# Shaping an antibody against LexA, step by step

The target is a sequence from the LexA repressor of Pedobacter cryoconitis. The site is a stretch of helices and loops where charged side chains sit among hydrophobic ones.

Target sequence: MKKEGLKTEEVDGTMIIVGKNIVKFRKLKGLSAERLGILCDVEQASISKYENGKVWPNLKTLSKIASALGIKIVQLFED

The binder is an antibody Fv, numbered sequentially along its heavy and light chains.

Starting design: VH: EVQLVQSGAEVKKPGASVKVSCKASGYTLDDYEVYWVRQAPGQGLEWIGEIDTSDLIKNFNEKFKSRATLTVDTSTSTAYLELSSLRSEDTAVYYCARGNWAKYWGQGTLVTVSS VL: DIQMTQSPSSLSASVGDRVTITCKASQNIGRKLAWFQQKPGKAPKGLIRSASTLRSGVPSRFSGSGSGTDFTLTISSLQPEDFATYYCQQQDSLPLTFGQGTKVEIK

A model of the two together, with the target as the first chain:
Amino acid sequence: MKKEGLKTEEVDGTMIIVGKNIVKFRKLKGLSAERLGILCDVEQASISKYENGKVWPNLKTLSKIASALGIKIVQLFED
Amino acid sequence: EVQLVQSGAEVKKPGASVKVSCKASGYTLDDYEVYWVRQAPGQGLEWIGEIDTSDLIKNFNEKFKSRATLTVDTSTSTAYLELSSLRSEDTAVYYCARGNWAKYWGQGTLVTVSS
Amino acid sequence: DIQMTQSPSSLSASVGDRVTITCKASQNIGRKLAWFQQKPGKAPKGLIRSASTLRSGVPSRFSGSGSGTDFTLTISSLQPEDFATYYCQQQDSLPLTFGQGTKVEIK
């Protein structure tokens, strides 16, 4: 890439979408952040950070989250 | 120092309701779930339910779902379990516990249901 | 509901003994198992989370193992303060369920 790299706003926007979808789908399943964390073997504080768009979960973690929520991973990225 | 202090022992008649309080100190109540567990005399532990203190999602053991109410008052840092339509088999010590795998527990509240 | 079956229901042991308590789940729960200790008249105390992770402040003589359906709590050298009732709990599926307990008594 010889012009511009990724803009912070575009990266943050995707993180926000993923975070909102984690909240949406866990609430549909009646799962608290702590319950989701236990199911994914992830600390509850990390789930909160993902939901708030503060930290990117790695692909392995996203796969565990999608599995725990009973959805396909692509659904976490849908606006 | 984290503490969970529960309300005192209660004696109730069948058909009544009881409301057990659990006051948290040493941490912000809405940072962790509250679990509720009971133990009948000489018996094991039974999970009643849980409430996420930040978004108020509740989960119940189906056995209690129609009779149990879980609430939180963040202004007083207090969680509540209310159990209605009491029966003699509801006689037990009722515990609250903080989330993160129940690291901290209240001292327990004995509820006795007798006619 | 997932049934949790502990064995034995009770045991007698001497200070210094190695004690093993088992917990069997009625279906695969992965590693989503906790162990609790309860002394008479007291609230339970968390010992182990996630099958094998020792909680802070718990003596290293306690250890947990297992995954799937079969789990074990081991006390490598029993101390006077370890005489209590021990419970396992699964956290895989709601409702959360406990084993019936194992009472460890001094011989």

At the start, the heavy chain meets the target from Arg26 to Ile38, while the light chain faces target Arg35, Ile38, Leu39 and Glu43. Each step alters the parent, meaning the best design so far. All structures and shifts in binding here are computed, not measured.

## Light Lys32Glu/Arg49Lys

Is this variant predicted to hold the target as well as the parent? No, less well.

In the parent, light Lys32 rests against target Leu39 and light Arg49 forms a salt bridge with target Glu43. The variant has no reliable placement on the target. Reversing a charge near an acidic patch may be costly, but the two changes cannot be separated.

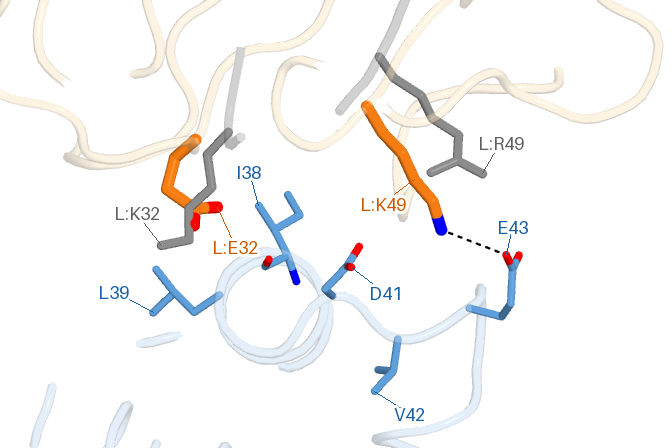
Light Lys32Glu/Arg49Lys near target Leu39, Asp41 and Glu43, with old side chains gray, new ones orange and target residues blue. Only one of the repeated predictions is pictured each time, with dashes for its possible hydrogen bonds; a bond that most other predictions lack is treated as absent in the text.

## Heavy Asn100Lys with light Ser50Thr/Gln91Trp

What do these changes do to predicted binding? They weaken it.

The parent's heavy Asn100 hydrogen-bonds through its backbone to target Glu34, light Ser50 grazes target Asp41, and light Gln91 bonds to target Arg35 while touching Ile38. Again no dependable arrangement emerges, so crowding by the larger side chains is only a guess.

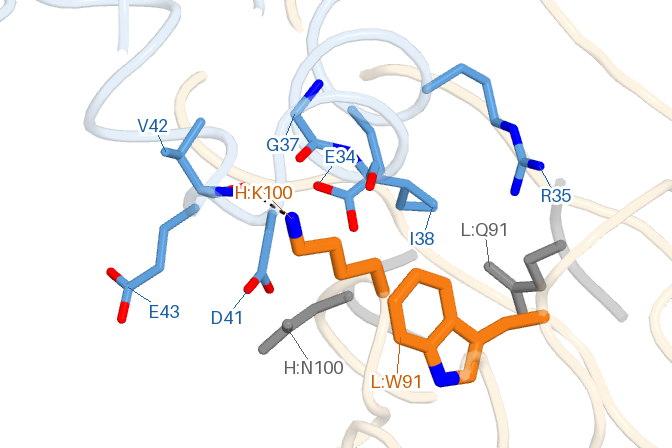
Heavy Asn100Lys and light Gln91Trp near target Glu34, Arg35 and Ile38.

## Heavy Tyr35Phe with light Asp92Ile

Does this pair help or harm modelled binding? Neither, really.

Without its hydroxyl, heavy residue 35 loses its hydrogen bond and packing with target Glu34. Light residue 92 only brushes target Leu39 either way. New bonds elsewhere, including a salt bridge from heavy Asp52 to target Arg26, may compensate. The parent stays.

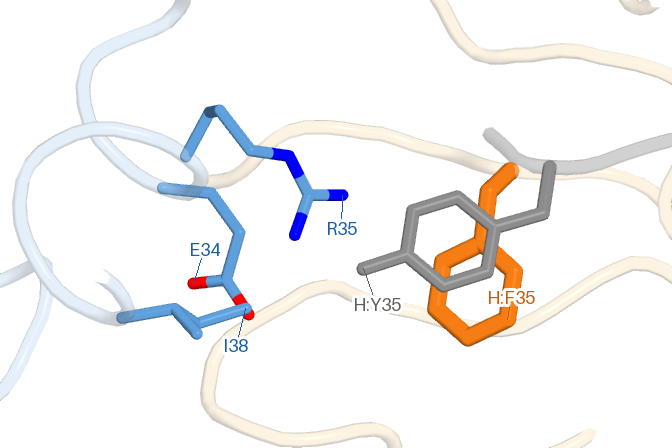
Heavy Tyr35Phe beside target Glu34, Arg35 and Ile38.

## Heavy Asp30Thr/Asp55Glu/Asn100Ser

What happens to the computed strength of the complex? It rises, and this variant becomes the parent.

Heavy Asp55 had a salt bridge with target Arg26 and merely leaned on Lys27. Glutamate, one carbon longer, pairs with both, though it also approaches the like charge of target Glu51. Heavy Thr30 skims target Gln44, and heavy Ser100 keeps the backbone bond to target Glu34. The extra bridge is a plausible cause, but it is not tested alone.

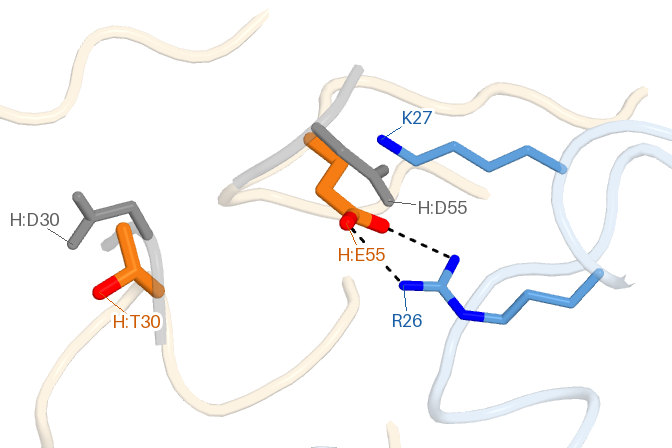
Heavy Asp55Glu and Asp30Thr, shown with target Arg26 and Lys27.

## Heavy Gly99Phe/Trp101Tyr with light Leu96Gly

If these were the only differences from the parent, would predicted binding stay the same? No, it would decrease.

Heavy Gly99 lies just within reach of target Glu34, heavy Trp101 covers target Ile38, and light Leu96 lies against target Arg35. The variant cannot be placed with confidence. Adding a ring where there was no side chain, while shrinking two packing residues, may spoil the fit.

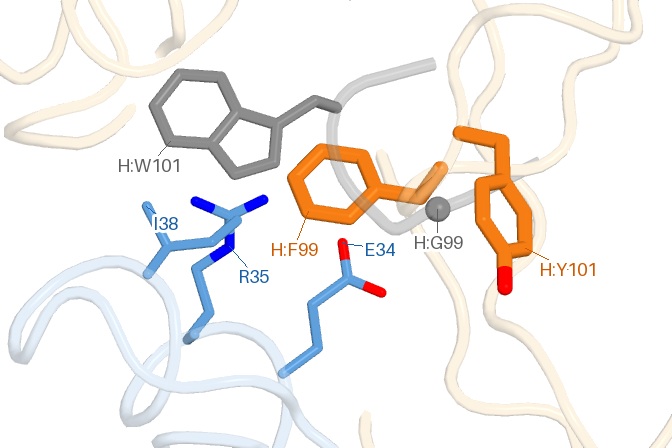
Heavy Trp101Tyr and Gly99Phe near target Glu34, Arg35 and Ile38, with the variant laid onto the parent's pose.

## Heavy Tyr35Trp

Suppose tryptophan goes in here. Is that expected to upgrade binding? No, it is a downgrade.

In this parent, heavy Tyr35 hydrogen-bonds to target Glu34 and Arg35. Tryptophan hardly reaches Arg35, and light Gln91 loses its own bond to that arginine. Since phenylalanine was tolerated in an earlier pair, bulk seems a likelier problem than the missing hydroxyl.

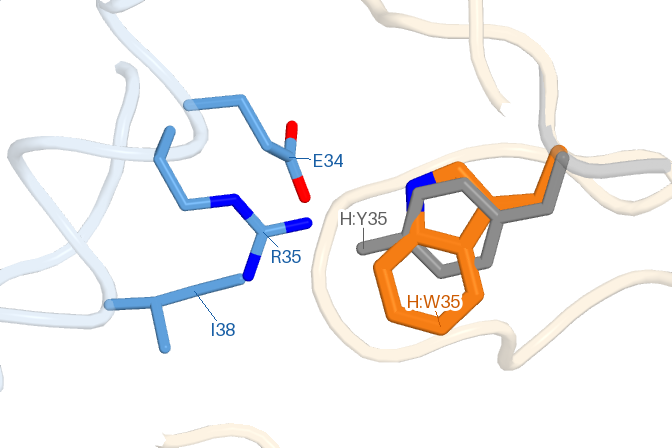
Heavy Tyr35Trp beside target Glu34, Arg35 and Ile38.

## Heavy Asp31Ser with light Arg31Asn

Does the modelled variant hold on as well as before? Yes, and even better, so both changes carry forward.

Heavy residue 31 keeps its backbone bond to target Gln44 while shedding a negative charge. Light Arg31 had no lasting contact, whereas asparagine hydrogen-bonds to target Asp41. Neighbouring light Lys32 gains a salt bridge to the same aspartate, and heavy Glu55 no longer sits close to target Glu51. Engaging Asp41 probably contributes, though either change could be responsible.

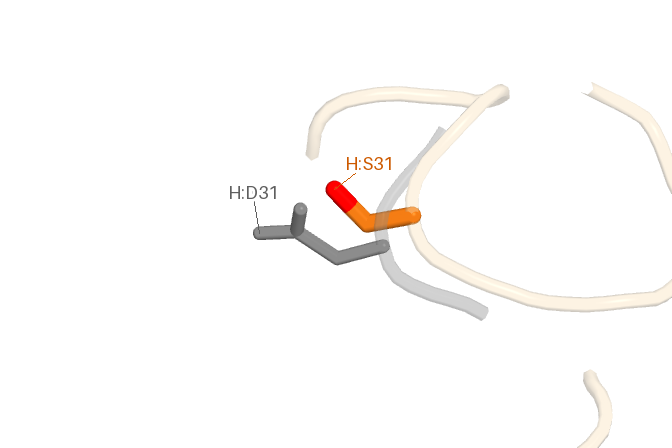
Heavy Asp31Ser, with no target residue near enough to be drawn.

## Light Gln91Ala

What does this change do to predicted binding? Nothing notable, and the parent is kept.

Alanine gives up the glutamine's hydrogen bond to target Arg35 and its packing on Ile38. Heavy Tyr35 also loses its bond to target Glu34, while heavy Ser100 settles against that residue. The glutamine's contacts appear dispensable.

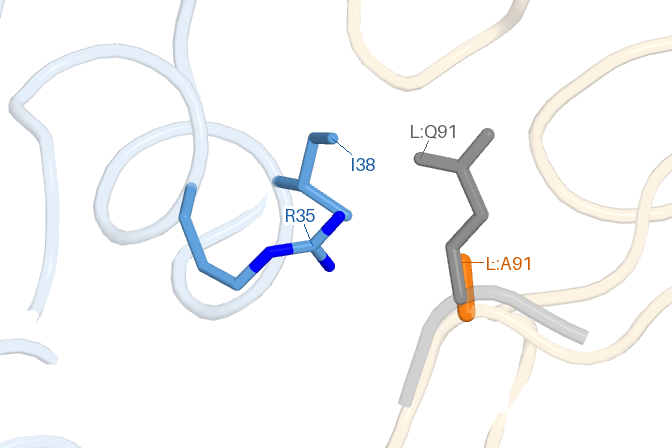
Light Gln91Ala beside target Arg35 and Ile38.

## Heavy Ser31Arg/Asp52Glu

Put plainly, does this pair help or harm computed binding? It harms.

Heavy Arg31 loses the backbone bond to target Gln44, while heavy Glu52 touches target Ser32 as aspartate did. Nearby, heavy Glu50 loses its salt bridge with target Arg35 and heavy Tyr35 its bonds to Glu34 and Arg35, although light Gln91 gains a backbone bond to Arg35. The longer side chains may push the partners out of register.

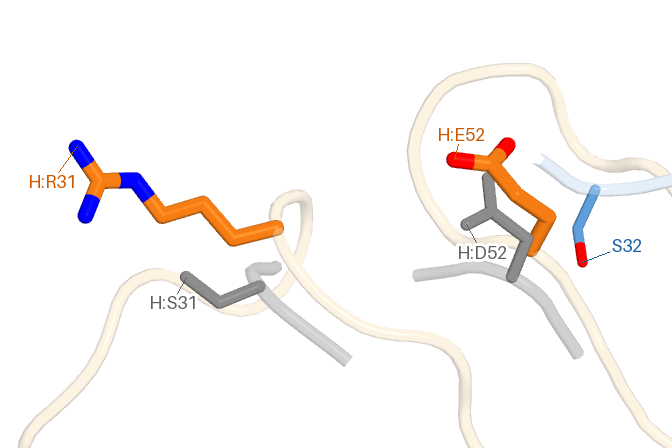
Heavy Asp52Glu and Ser31Arg, shown with target Ser32.

## Heavy Tyr32Arg with light Leu94Phe

What does this pair do to the predicted strength of the complex? It strengthens it, giving a new parent.

Light Leu94 scarcely met target Arg35, but phenylalanine packs against it, and a flat ring suits arginine's flat, charged end. Heavy residue 32 stays at the fringe of target Glu34 and Gln44. Heavy Ser100 gains packing on Glu34 and Ile38, while heavy Tyr35 loses both hydrogen bonds. The ring is the more visible explanation, though the arginine's charge could also matter.

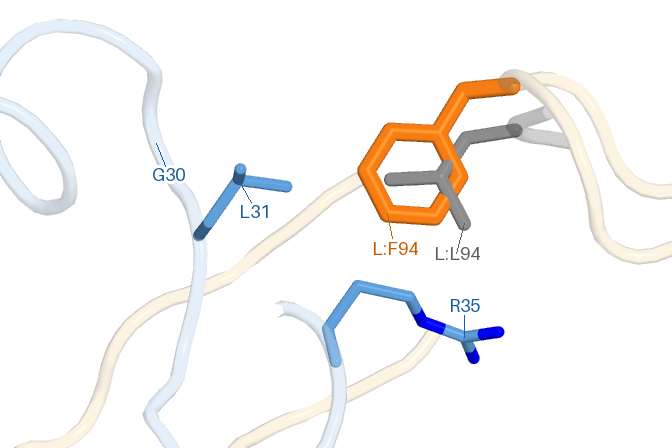
Light Leu94Phe near target Gly30, Leu31 and Arg35.

## Heavy Gly99Pro with light Asn31His

With only these differences, would modelled binding remain the same? No, it would fall.

Heavy Pro99 makes only glancing contacts with target Glu34, Arg35 and Ile38. Light His31 drops the bond to target Asp41, and light Lys32 loses its bonds to the backbone of target Ile38 and Leu39. New links from heavy Glu33 to target Arg35 and light Ser50 to Asp41 apparently do not make up for this.

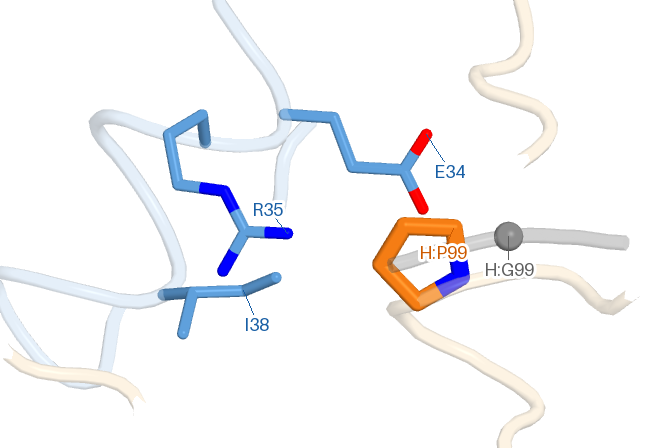
Heavy Gly99Pro beside target Glu34, Arg35 and Ile38.

## Heavy Asp52Arg

Would swapping in arginine be a predicted upgrade for binding? No, a downgrade.

Arginine still touches target Ser32 and adds a hydrogen bond to Gln44. Surrounding contacts shift, however: heavy Glu33 gains a bridge to target Arg35, but heavy Glu55 loses its bridge to Lys27 and heavy Ser100 leaves Ile38. Both longer replacements at position 52, of opposite charge, appear in weaker variants, which suggests limited room.

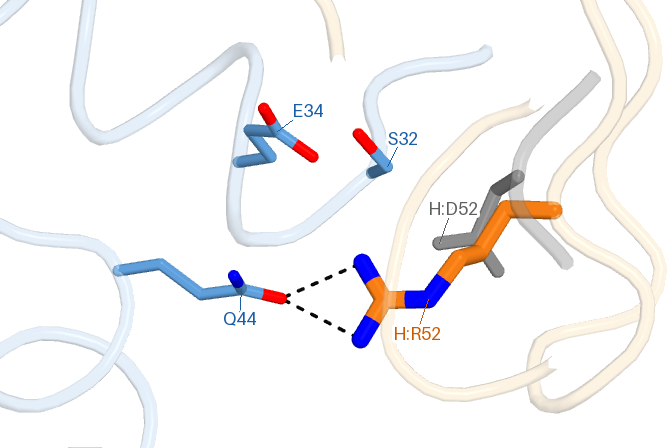
Heavy Asp52Arg near target Ser32, Glu34 and Gln44.

## Heavy Ser31Ala

Is this variant expected to hold on as well as the parent? Yes, about as well, and serine stays.

Heavy residue 31 trades a faint contact with target Gln44 for one with Glu34. Heavy Tyr35 regains a bond to Glu34 as heavy Ser100 loses one, along with its packing. In this parent, the serine hydroxyl seems to add little.

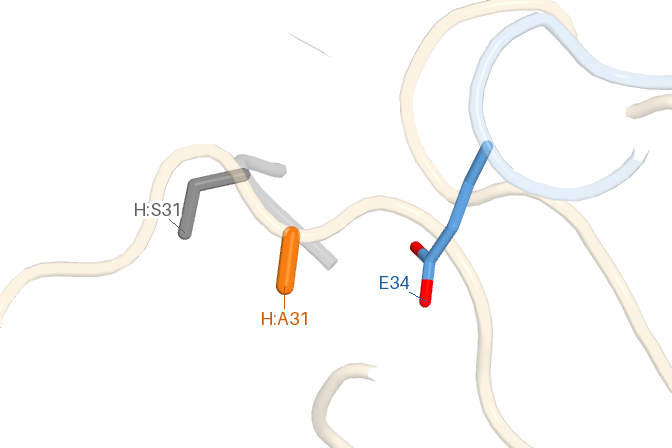
Heavy Ser31Ala near target Glu34.

## Heavy Ile57Glu with light Leu96Asp

What do these changes do to computed binding? They weaken it greatly.

Heavy Ile57 had packed against target Gly30 and Leu31, whereas glutamate only grazes Lys27. Light Asp96 replaces packing on target Arg35 with a salt bridge, and heavy Glu33 loses its backbone bond to target Glu34. Charged groups are costly to pull out of water, so the new bridge probably cannot repay the loss of two hydrophobic contacts.

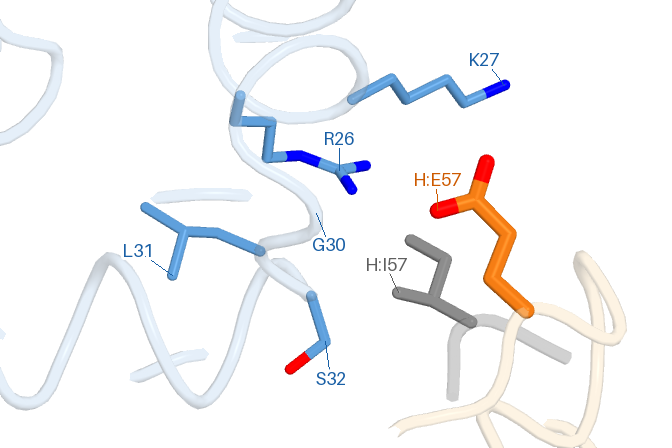
Heavy Ile57Glu near target Lys27, Gly30 and Leu31.

## Heavy Glu33Leu

Does this change help or harm predicted binding? It helps, and the variant becomes the parent.

Heavy Glu33 hydrogen-bonded to target Ser32 but sat close to the like charge of Glu34. Leucine gives up the Ser32 contact and keeps the packing and backbone bond to Glu34. Heavy Ser31 and the backbone of heavy Arg32 now bond to Glu34 too, as heavy Ser100 lets go. This change stands alone, so it earns the credit, most likely by removing repulsion.

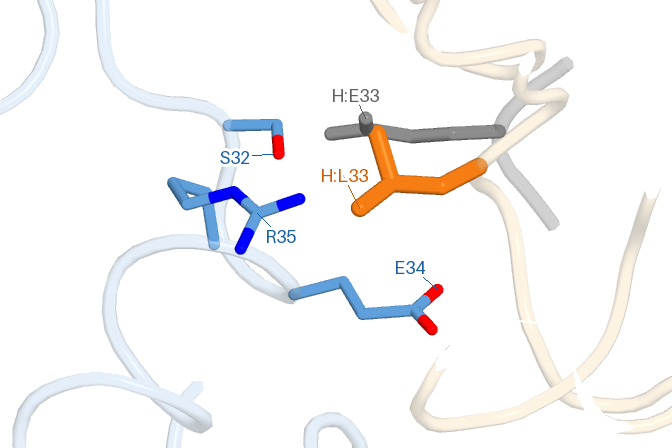
Heavy Glu33Leu beside target Ser32, Glu34 and Arg35.

## Heavy Leu29Ser

What does this do to the modelled strength of the complex? Nothing notable, so leucine stays.

Neither side chain makes lasting contact with the target. Light Leu96 loses its packing on target Arg35, a distant effect that these contacts do not explain.

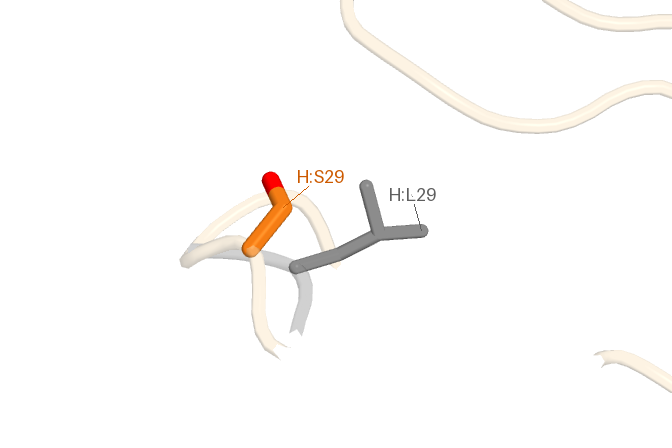
Heavy Leu29Ser, with no target residue within drawing range.

## What this target wants from a binder

The best design combines heavy Asp30Thr/Asp31Ser/Tyr32Arg/Glu33Leu/Asp55Glu/Asn100Ser with light Arg31Asn/Leu94Phe. It is predicted to bind far better than the start, and its interface is modelled with confidence.

Final design: VH: EVQLVQSGAEVKKPGASVKVSCKASGYTLTSRLVYWVRQAPGQGLEWIGEIDTSELIKNFNEKFKSRATLTVDTSTSTAYLELSSLRSEDTAVYYCARGSWAKYWGQGTLVTVSS VL: DIQMTQSPSSLSASVGDRVTITCKASQNIGNKLAWFQQKPGKAPKGLIRSASTLRSGVPSRFSGSGSGTDFTLTISSLQPEDFATYYCQQQDSFPLTFGQGTKVEIK

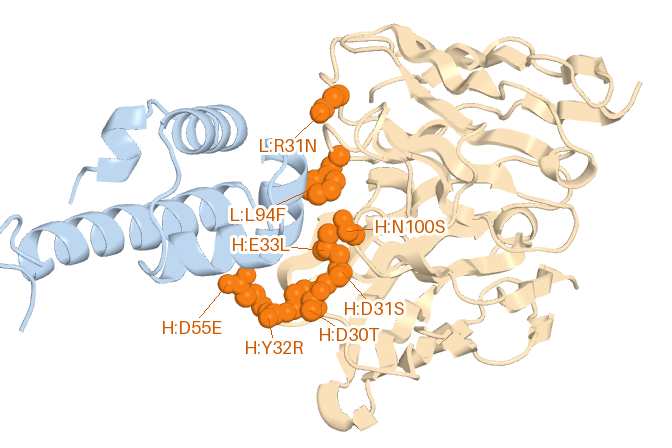
The whole final complex, with the target pale blue, the binder pale orange and side chains that differ from the start as orange spheres.

The predictions favor surrounding target Glu34 with hydrogen-bond donors from heavy residues 31 to 33, with an uncharged leucine at 33. This is the best-isolated gain. They also favor an acid at heavy Glu50 and packing from light Phe94 and Leu96 for target Arg35, a long acid at heavy 55 for target Arg26 and Lys27, and light Asn31 and Lys32 for target Asp41.

Hydrophobic cover remains in every improved design, with heavy Ile57 by target Leu31 and heavy Trp101 on target Ile38. The side-chain hydrogen bonds of heavy Tyr35 and light Gln91 look optional.

The predictions discourage an acid at heavy 33, tryptophan at heavy 35 and longer side chains at heavy 52. On the weaker evidence of combined changes, they also argue against replacing heavy Gly99, reversing the charge of light Lys32, or trading hydrophobic packing for charge, even when a new salt bridge forms.